# Shaping an antibody Fv against a HicB-like antitoxin

A loop lysine, held between acidic side chains of the antibody heavy chain, marked the binding site on the target, a HicB-like antitoxin domain-containing protein from Lactobacillus. Structures and binding effects alike were computed rather than measured, so however reasonable they seem, they remain predictions.

Target sequence: MNHKIVTYPAIFKPLENDVYVISFPDVKGAITEGQGLKDAMKMAADTLASRLYNKEKLPKSSNPKDIKTADDGSFVASVSADLTEAYRDRIDYQI

Starting Fv: VH: QVQLVQSGAEVKKPGASVKVSCKASGYTFLLYEINWVRQAPGQGLEWMGDINPFIDDTQYDKKFQGRVTMTRDTSISTAYMELSRLRSDDTAVYYCARFGFPVGGVDPTDVWGQGTTVTVSS VL: DIQMTQSPSFLSASVGDRVTITCRASQGVDNELAWYQQKPEKAPKRLIYAASNLESGVPSRFSGSGSGTEFTLTISSLQPEDFATYYCQQLEYLPYTFGQGTKLEIK

Folding the sequences together gives this model.
Amino acid sequence: MNHKIVTYPAIFKPLENDVYVISFPDVKGAITEGQGLKDAMKMAADTLASRLYNKEKLPKSSNPKDIKTADDGSFVASVSADLTEAYRDRIDYQI
Amino acid sequence: QVQLVQSGAEVKKPGASVKVSCKASGYTFLLYEINWVRQAPGQGLEWMGDINPFIDDTQYDKKFQGRVTMTRDTSISTAYMELSRLRSDDTAVYYCARFGFPVGGVDPTDVWGQGTTVTVSS
Amino acid sequence: DIQMTQSPSFLSASVGDRVTITCRASQGVDNELAWYQQKPEKAPKRLIYAASNLESGVPSRFSGSGSGTEFTLTISSLQPEDFATYYCQQLEYLPYTFGQGTKLEIK
């Protein structure tokens, strides 16, 4: 079974108390937060999946090297989501 | 209470600038884009642009490119829209709005400011 | 720019009627279509997002359908509080254009 895996760069901004806010420059409305970097990566992947799982046409993915960050501890990391799994999971919640 | 509160009505002469503020409360300001929409008297809605307050990234309708600047001050959870070189056809009610999207863990409900009337007359 | 054309521009109807408003995009916009209700001298209120998802607190008599270029908003049994102006907006391509509006009046 072939899964549709997508990858988009995200900007991670560290805040106080080990909180991160994450935004996807290429995916409108894809903004979330996490407690610690591990949770932040998980929240980012889920947010990407939630935004894209039912899209017919996917937004263009930027090259991570082209994304500018502020000098505030922010960094870029690539985030992947399994859209086949995301679609199945969200459709199966229909009651 | 989730709320967007805008600055008061403005009367301006042609050629001037106006800066409208939009103060957010009751939610995490960085998690939502702020959109600016205007409505001329008796007319429909016109999208002007938006700002991602987290990364300070803006998008403008090219109709306003060069005349509009959207900014924010995250320390006071406030967005701003400045429109320069005003003309009489810029007379409108200007709204800020949080347009929610269905992303995991984030409330998608839209929230609108009360509107700011800007009147441009000689 | 994507032109969003609503039909009809004006609609007269009675309480209890089923009402359908259509919105046509000049290019395909996937499911990135929202519907708004606006009453006089009030800010708009979103009813539907992503073509068919009902906003929390919006009555179930409202529904949205469509994808690509053709979208509909349906009110299954019109209530007195539903007399307003309705707008569609596409959110797929910049600028995120609104339709011209549909004014729904009491017959």

Residues are numbered sequentially along each chain, not by an antibody convention. Each round was built on, and compared with, the best design so far, called the reference.

## Round 1. Heavy-chain L30P/F101A and light-chain E92A

Heavy-chain F101 lay against target K28, G29 and R51, heavy-chain L30 grazed target I31, and light-chain E92 formed a salt bridge with target K55. With all three replaced, the variant scored far below the reference and could not be placed reliably. Loss of the ring, loss of the charge or backbone strain from proline could each have contributed.

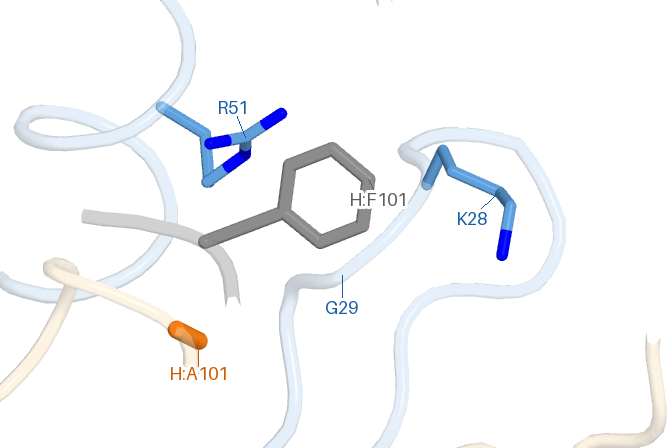
Heavy-chain F101A is shown with the old side chain in gray, the new one in orange and target K28, G29 and R51 in blue. These views use one predicted model apiece and draw its polar contacts as dashes; the discussion ignores those that don't recur across predictions.

## Round 2. Light-chain D30E

This CDR-L1 aspartate paired with target K55 and hydrogen-bonded to the backbone of target E56 and K57. Predicted affinity rose with glutamate, and the variant became the reference. E30 kept those interactions despite lying near the like charge of target E56. Its extra methylene may have allowed a more comfortable geometry.

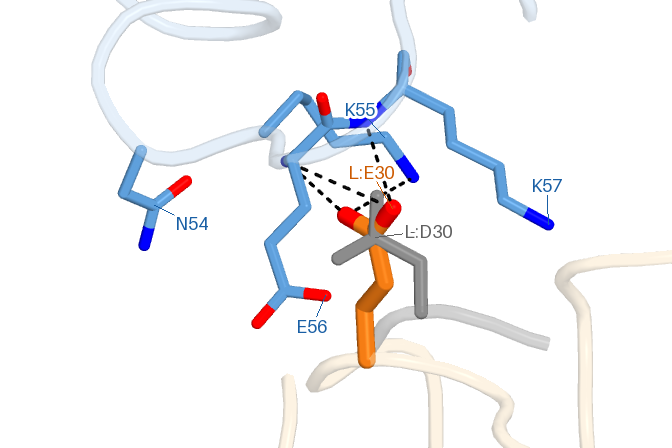
Light-chain D30E is shown beside target N54, K55, E56 and K57.

## Round 3. Heavy-chain F54Y

F54 in CDR-H2 rested on target strands, touching I11, K13, V21, I22 and S23. Tyrosine was inferior by the score. It retained most of the packing and added hydrogen bonds to the backbone of target I11, K13 and V21, which perhaps failed to repay the cost of stripping water from its hydroxyl.

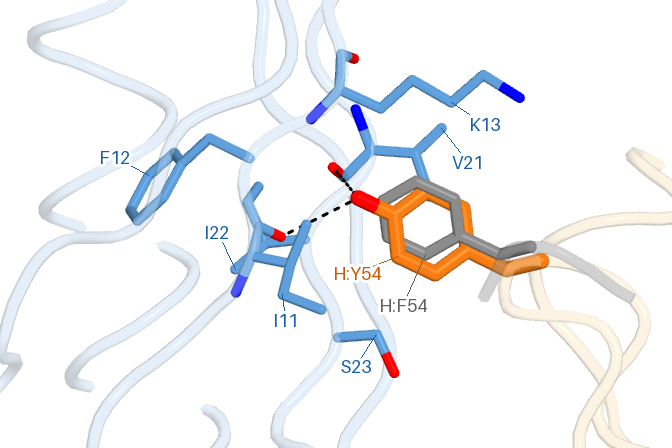
Heavy-chain F54Y appears with target I11 to K13 and V21 to S23.

## Round 4. Heavy-chain N52F and light-chain E92D/Y93W

Heavy-chain N52 hydrogen-bonded to target S23, while light-chain E92 paired with target K55 and light-chain Y93 only brushed target K57. Predicted affinity fell steeply, and no dependable pose emerged. Removing a polar partner, shortening an acid and adding bulk were all plausible causes that this round could not separate.

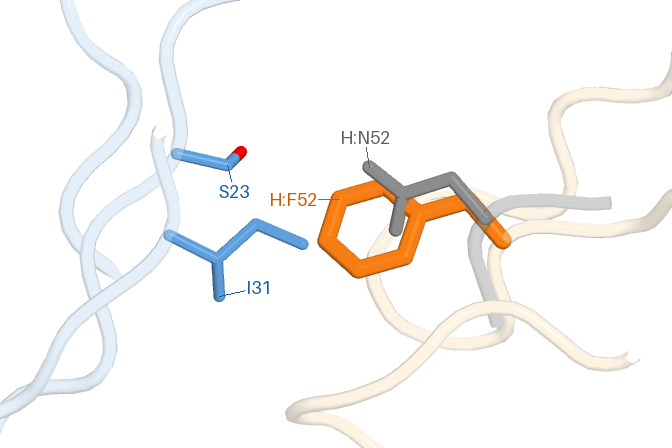
Heavy-chain N52F is drawn with target S23 and I31.

## Round 5. Heavy-chain L31D

L31 in CDR-H1 leaned on the target strand at T32 and E33. The aspartate variant scored far below the reference. Its position on the target was uncertain, but the replacement probably sacrificed nonpolar packing and brought a negative charge toward target E33.

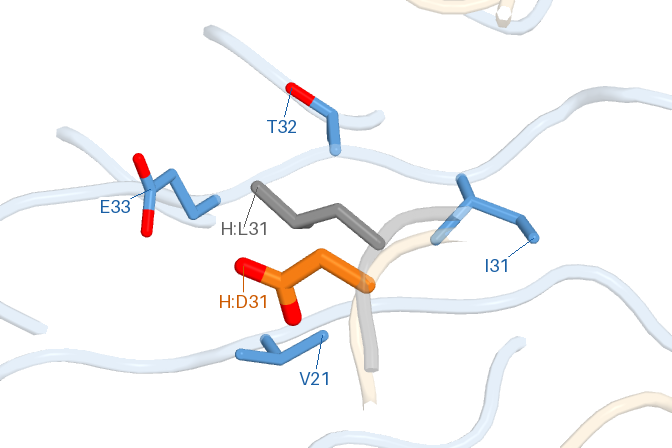
Heavy-chain L31D is overlaid on the reference pose near target V21, I31, T32 and E33.

## Round 6. Heavy-chain L30H

The neighbouring leucine made only glancing contact with target K13 and I31. With histidine, predicted affinity was much lower, and the complex could not be modelled with confidence. Such light contacts did not explain so large a loss.

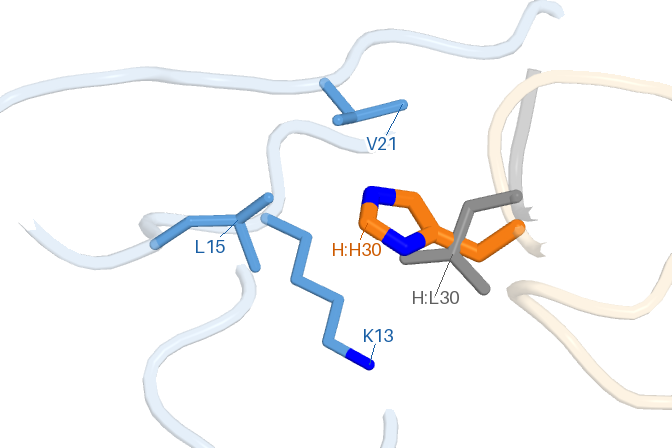
Heavy-chain L30H is overlaid on the reference pose near target K13, L15 and V21.

## Round 7. Light-chain E32W

E32 in CDR-L1 formed salt bridges with target R51 and K55. Predicted affinity fell on replacement with tryptophan. The indole lay against target R51 and hydrogen-bonded to target N54, but light-chain E30 lost contacts, including its salt bridge to target K55. New contacts elsewhere, such as a hydrogen bond from light-chain N31 to target Y53, apparently could not offset the lost charge pairing.

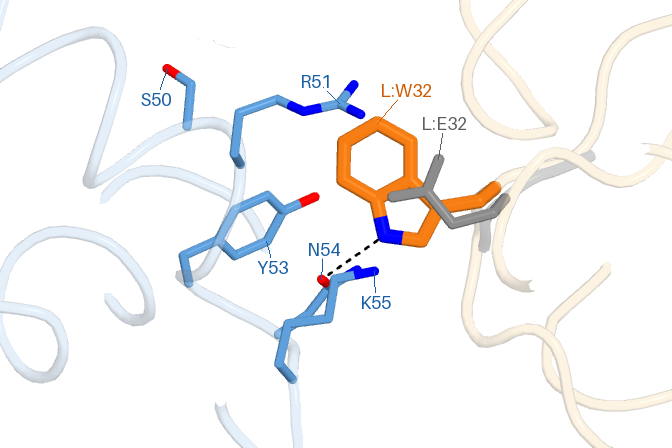
Light-chain E32W is shown near target R51, N54 and K55, with the old binder laid onto the new pose.

## Round 8. Heavy-chain E33H and light-chain E30W/N31S

Heavy-chain E33 paired with target K28 and light-chain E30 with target K55, while light-chain N31 skimmed target N54. By the score, the variant was far inferior. The histidine settled against target I31, the tryptophan against target N54 and E56, and the serine found no steady partner. Giving up both salt bridges likely hurt, although no single replacement could be blamed.

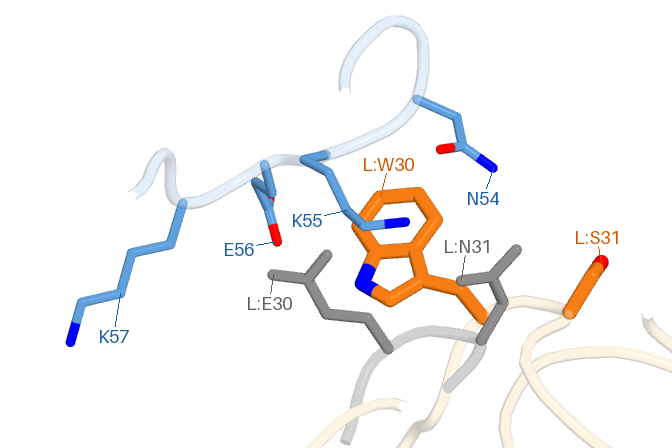
Light-chain E30W/N31S appears alongside target N54 to K57.

## Round 9. Heavy-chain N52L

The amide of N52 in CDR-H2 hydrogen-bonded to target S23. Leucine, similar in size but nonpolar, scored far below it and gave no trustworthy pose. Together with round 4, this suggested that the position needed a compact polar side chain.

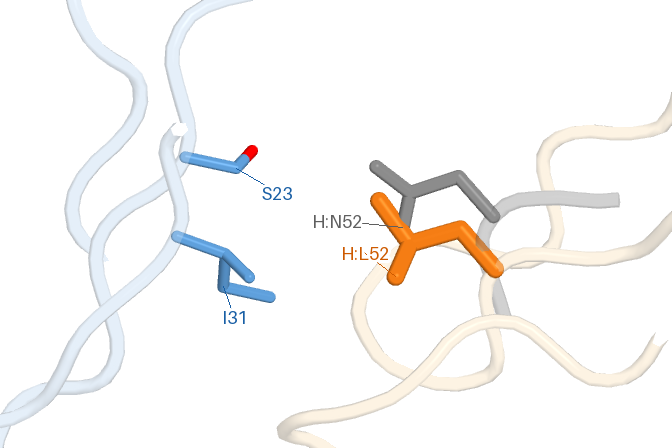
Heavy-chain N52L is shown with target S23 and I31.

## Round 10. Heavy-chain G104P

G104 in CDR-H3 made a backbone hydrogen bond to target T32. The proline variant scored above the reference and was carried forward. P104 preserved the bond and nestled against M43, D46 and T47 of the target helix. Heavy-chain F101 gained packing with target K28, while heavy-chain V103 lost it with target S50. Proline probably helped by adding contact surface and stiffening the loop.

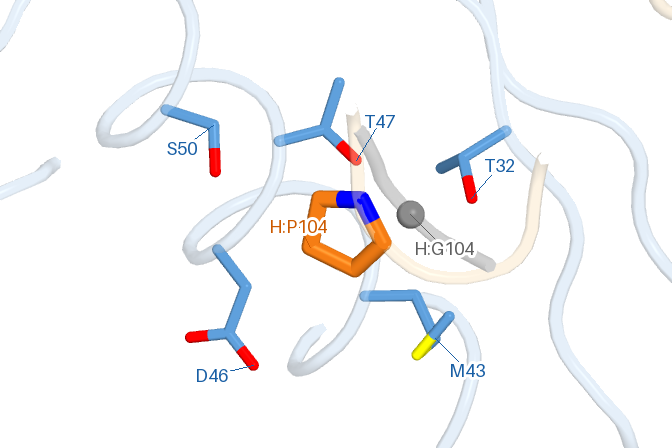
Heavy-chain G104P is drawn with target T32, M43, D46, T47 and S50.

## Round 11. Heavy-chain V103A/P104K/G105D

In CDR-H3, V103 touched target T47 and R51, P104 engaged the target helix and T32, and G105 made only faint contacts. Predicted affinity was lower after the replacements. Alanine scarcely reached the helix, aspartate met target M43, and lysine lost the backbone bond and approached the like charge of target K42. Poorer packing and repulsion may both have mattered.

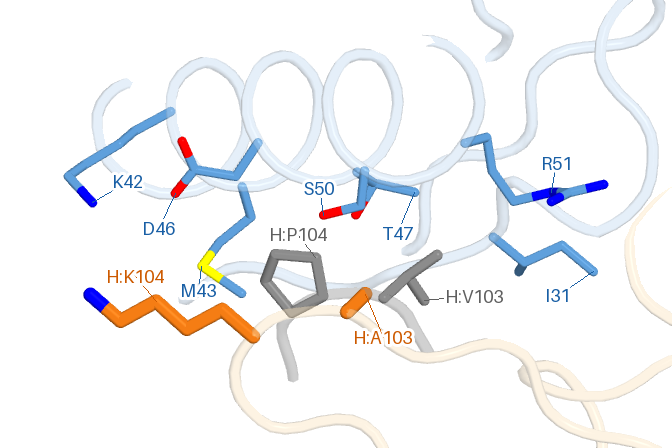
Heavy-chain V103A/P104K appears with target residues including K42, M43, T47 and R51.

## Round 12. Light-chain Y96W

Y96 in CDR-L3 lay against target K28. Tryptophan proved inferior by the score. It still touched the lysine, but heavy-chain F101 no longer did, suggesting that the larger ring crowded a shared site.

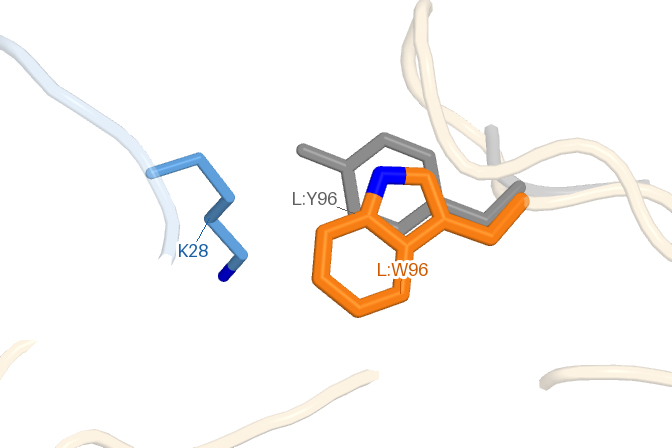
Light-chain Y96W is shown beside target K28.

## Round 13. Light-chain Y93E

Y93 in CDR-L3 had only marginal contact with target K57. Glutamate left predicted affinity essentially unchanged and was not kept. It made no lasting target contact, so a nearby lysine was evidently not enough to secure a salt bridge.

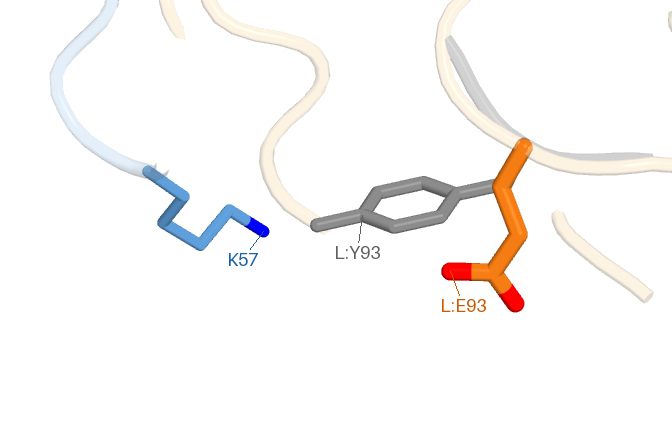
Light-chain Y93E is drawn with target K57.

## Round 14. Heavy-chain F54A and light-chain E30D/Y96F

Heavy-chain F54 covered the target strands around I11 and V21, light-chain E30 engaged target K55 to K57, and light-chain Y96 touched target K28. The combination was superior by the score and became the reference.

Heavy-chain A54 hardly reached the strands, but the adjacent I55 gained packing with target S23. Light-chain D30 kept the backbone hydrogen bonds without the salt bridge. Light-chain F96 stayed against target K28, which gained a hydrogen bond from heavy-chain N35. A better fit around that lysine may have outweighed the losses, but the effect of each replacement remained unresolved.

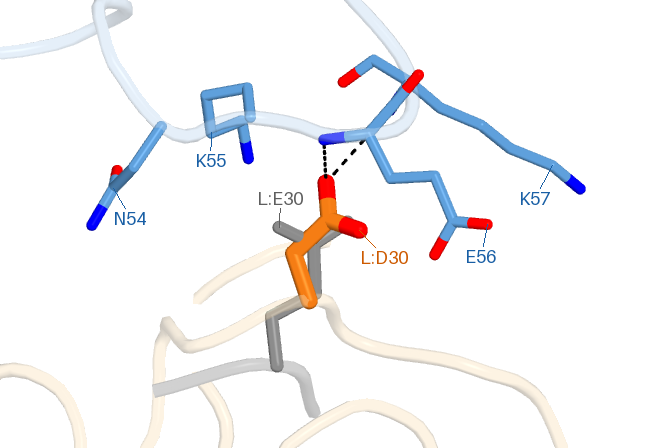
Light-chain E30D is shown with target N54, K55, E56 and K57.

## Round 15. Heavy-chain Y32H

Y32 in CDR-H1 just grazed target I31. The histidine variant scored about level with the reference, which was retained. The new ring touched the same residue just as lightly, consistent with a peripheral position.

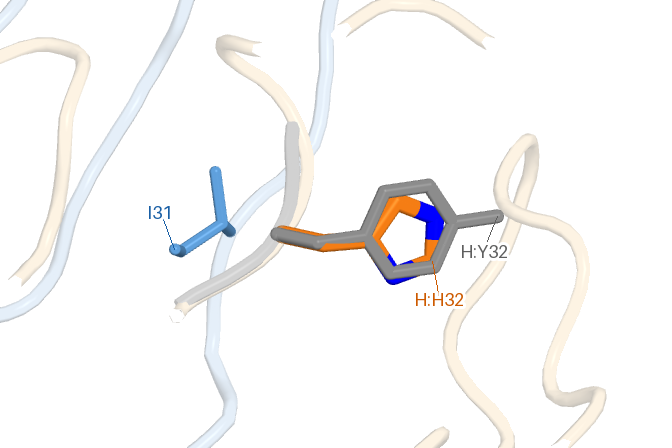
Heavy-chain Y32H appears next to target I31.

## The resulting design and the target's preferences

The best design was that of round 14, which scored far above the start and had a confidently modelled interface. It carried heavy-chain F54A/G104P and light-chain Y96F, with light-chain position 30 back at aspartate.

Final Fv: VH: QVQLVQSGAEVKKPGASVKVSCKASGYTFLLYEINWVRQAPGQGLEWMGDINPAIDDTQYDKKFQGRVTMTRDTSISTAYMELSRLRSDDTAVYYCARFGFPVPGVDPTDVWGQGTTVTVSS VL: DIQMTQSPSFLSASVGDRVTITCRASQGVDNELAWYQQKPEKAPKRLIYAASNLESGVPSRFSGSGSGTEFTLTISSLQPEDFATYYCQQLEYLPFTFGQGTKLEIK

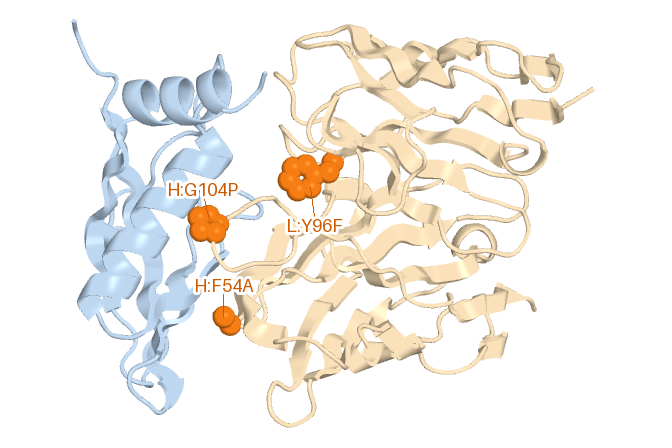
The final complex is shown with the target in pale blue, the binder in pale orange and side chains that differ from the start as orange spheres.

The predictions favored acids facing the target's basic residues: heavy-chain E33 and D50 at K28, light-chain E32 at R51 and K55, and light-chain E92 at K55. Heavy-chain N35 and F101 and light-chain L91 and F96 completed the enclosure of target K28. Light-chain position 30 suited an acid able to reach the target backbone, with glutamate ahead when compared alone.

Along the target strands, the predictions favored leucines at heavy-chain 30 and 31, an amide at 52 and nonpolar packing from I55, while a ring at 54 was dispensable in the final combination. The target helix was best served by compact, nonpolar heavy-chain V103 and P104.

The changes to avoid, by these predictions, were trading paired acids for aromatics, making heavy-chain 30 or 31 polar or 52 nonpolar, adding a hydroxyl to the ring at heavy-chain 54, and enlarging light-chain 96 to tryptophan.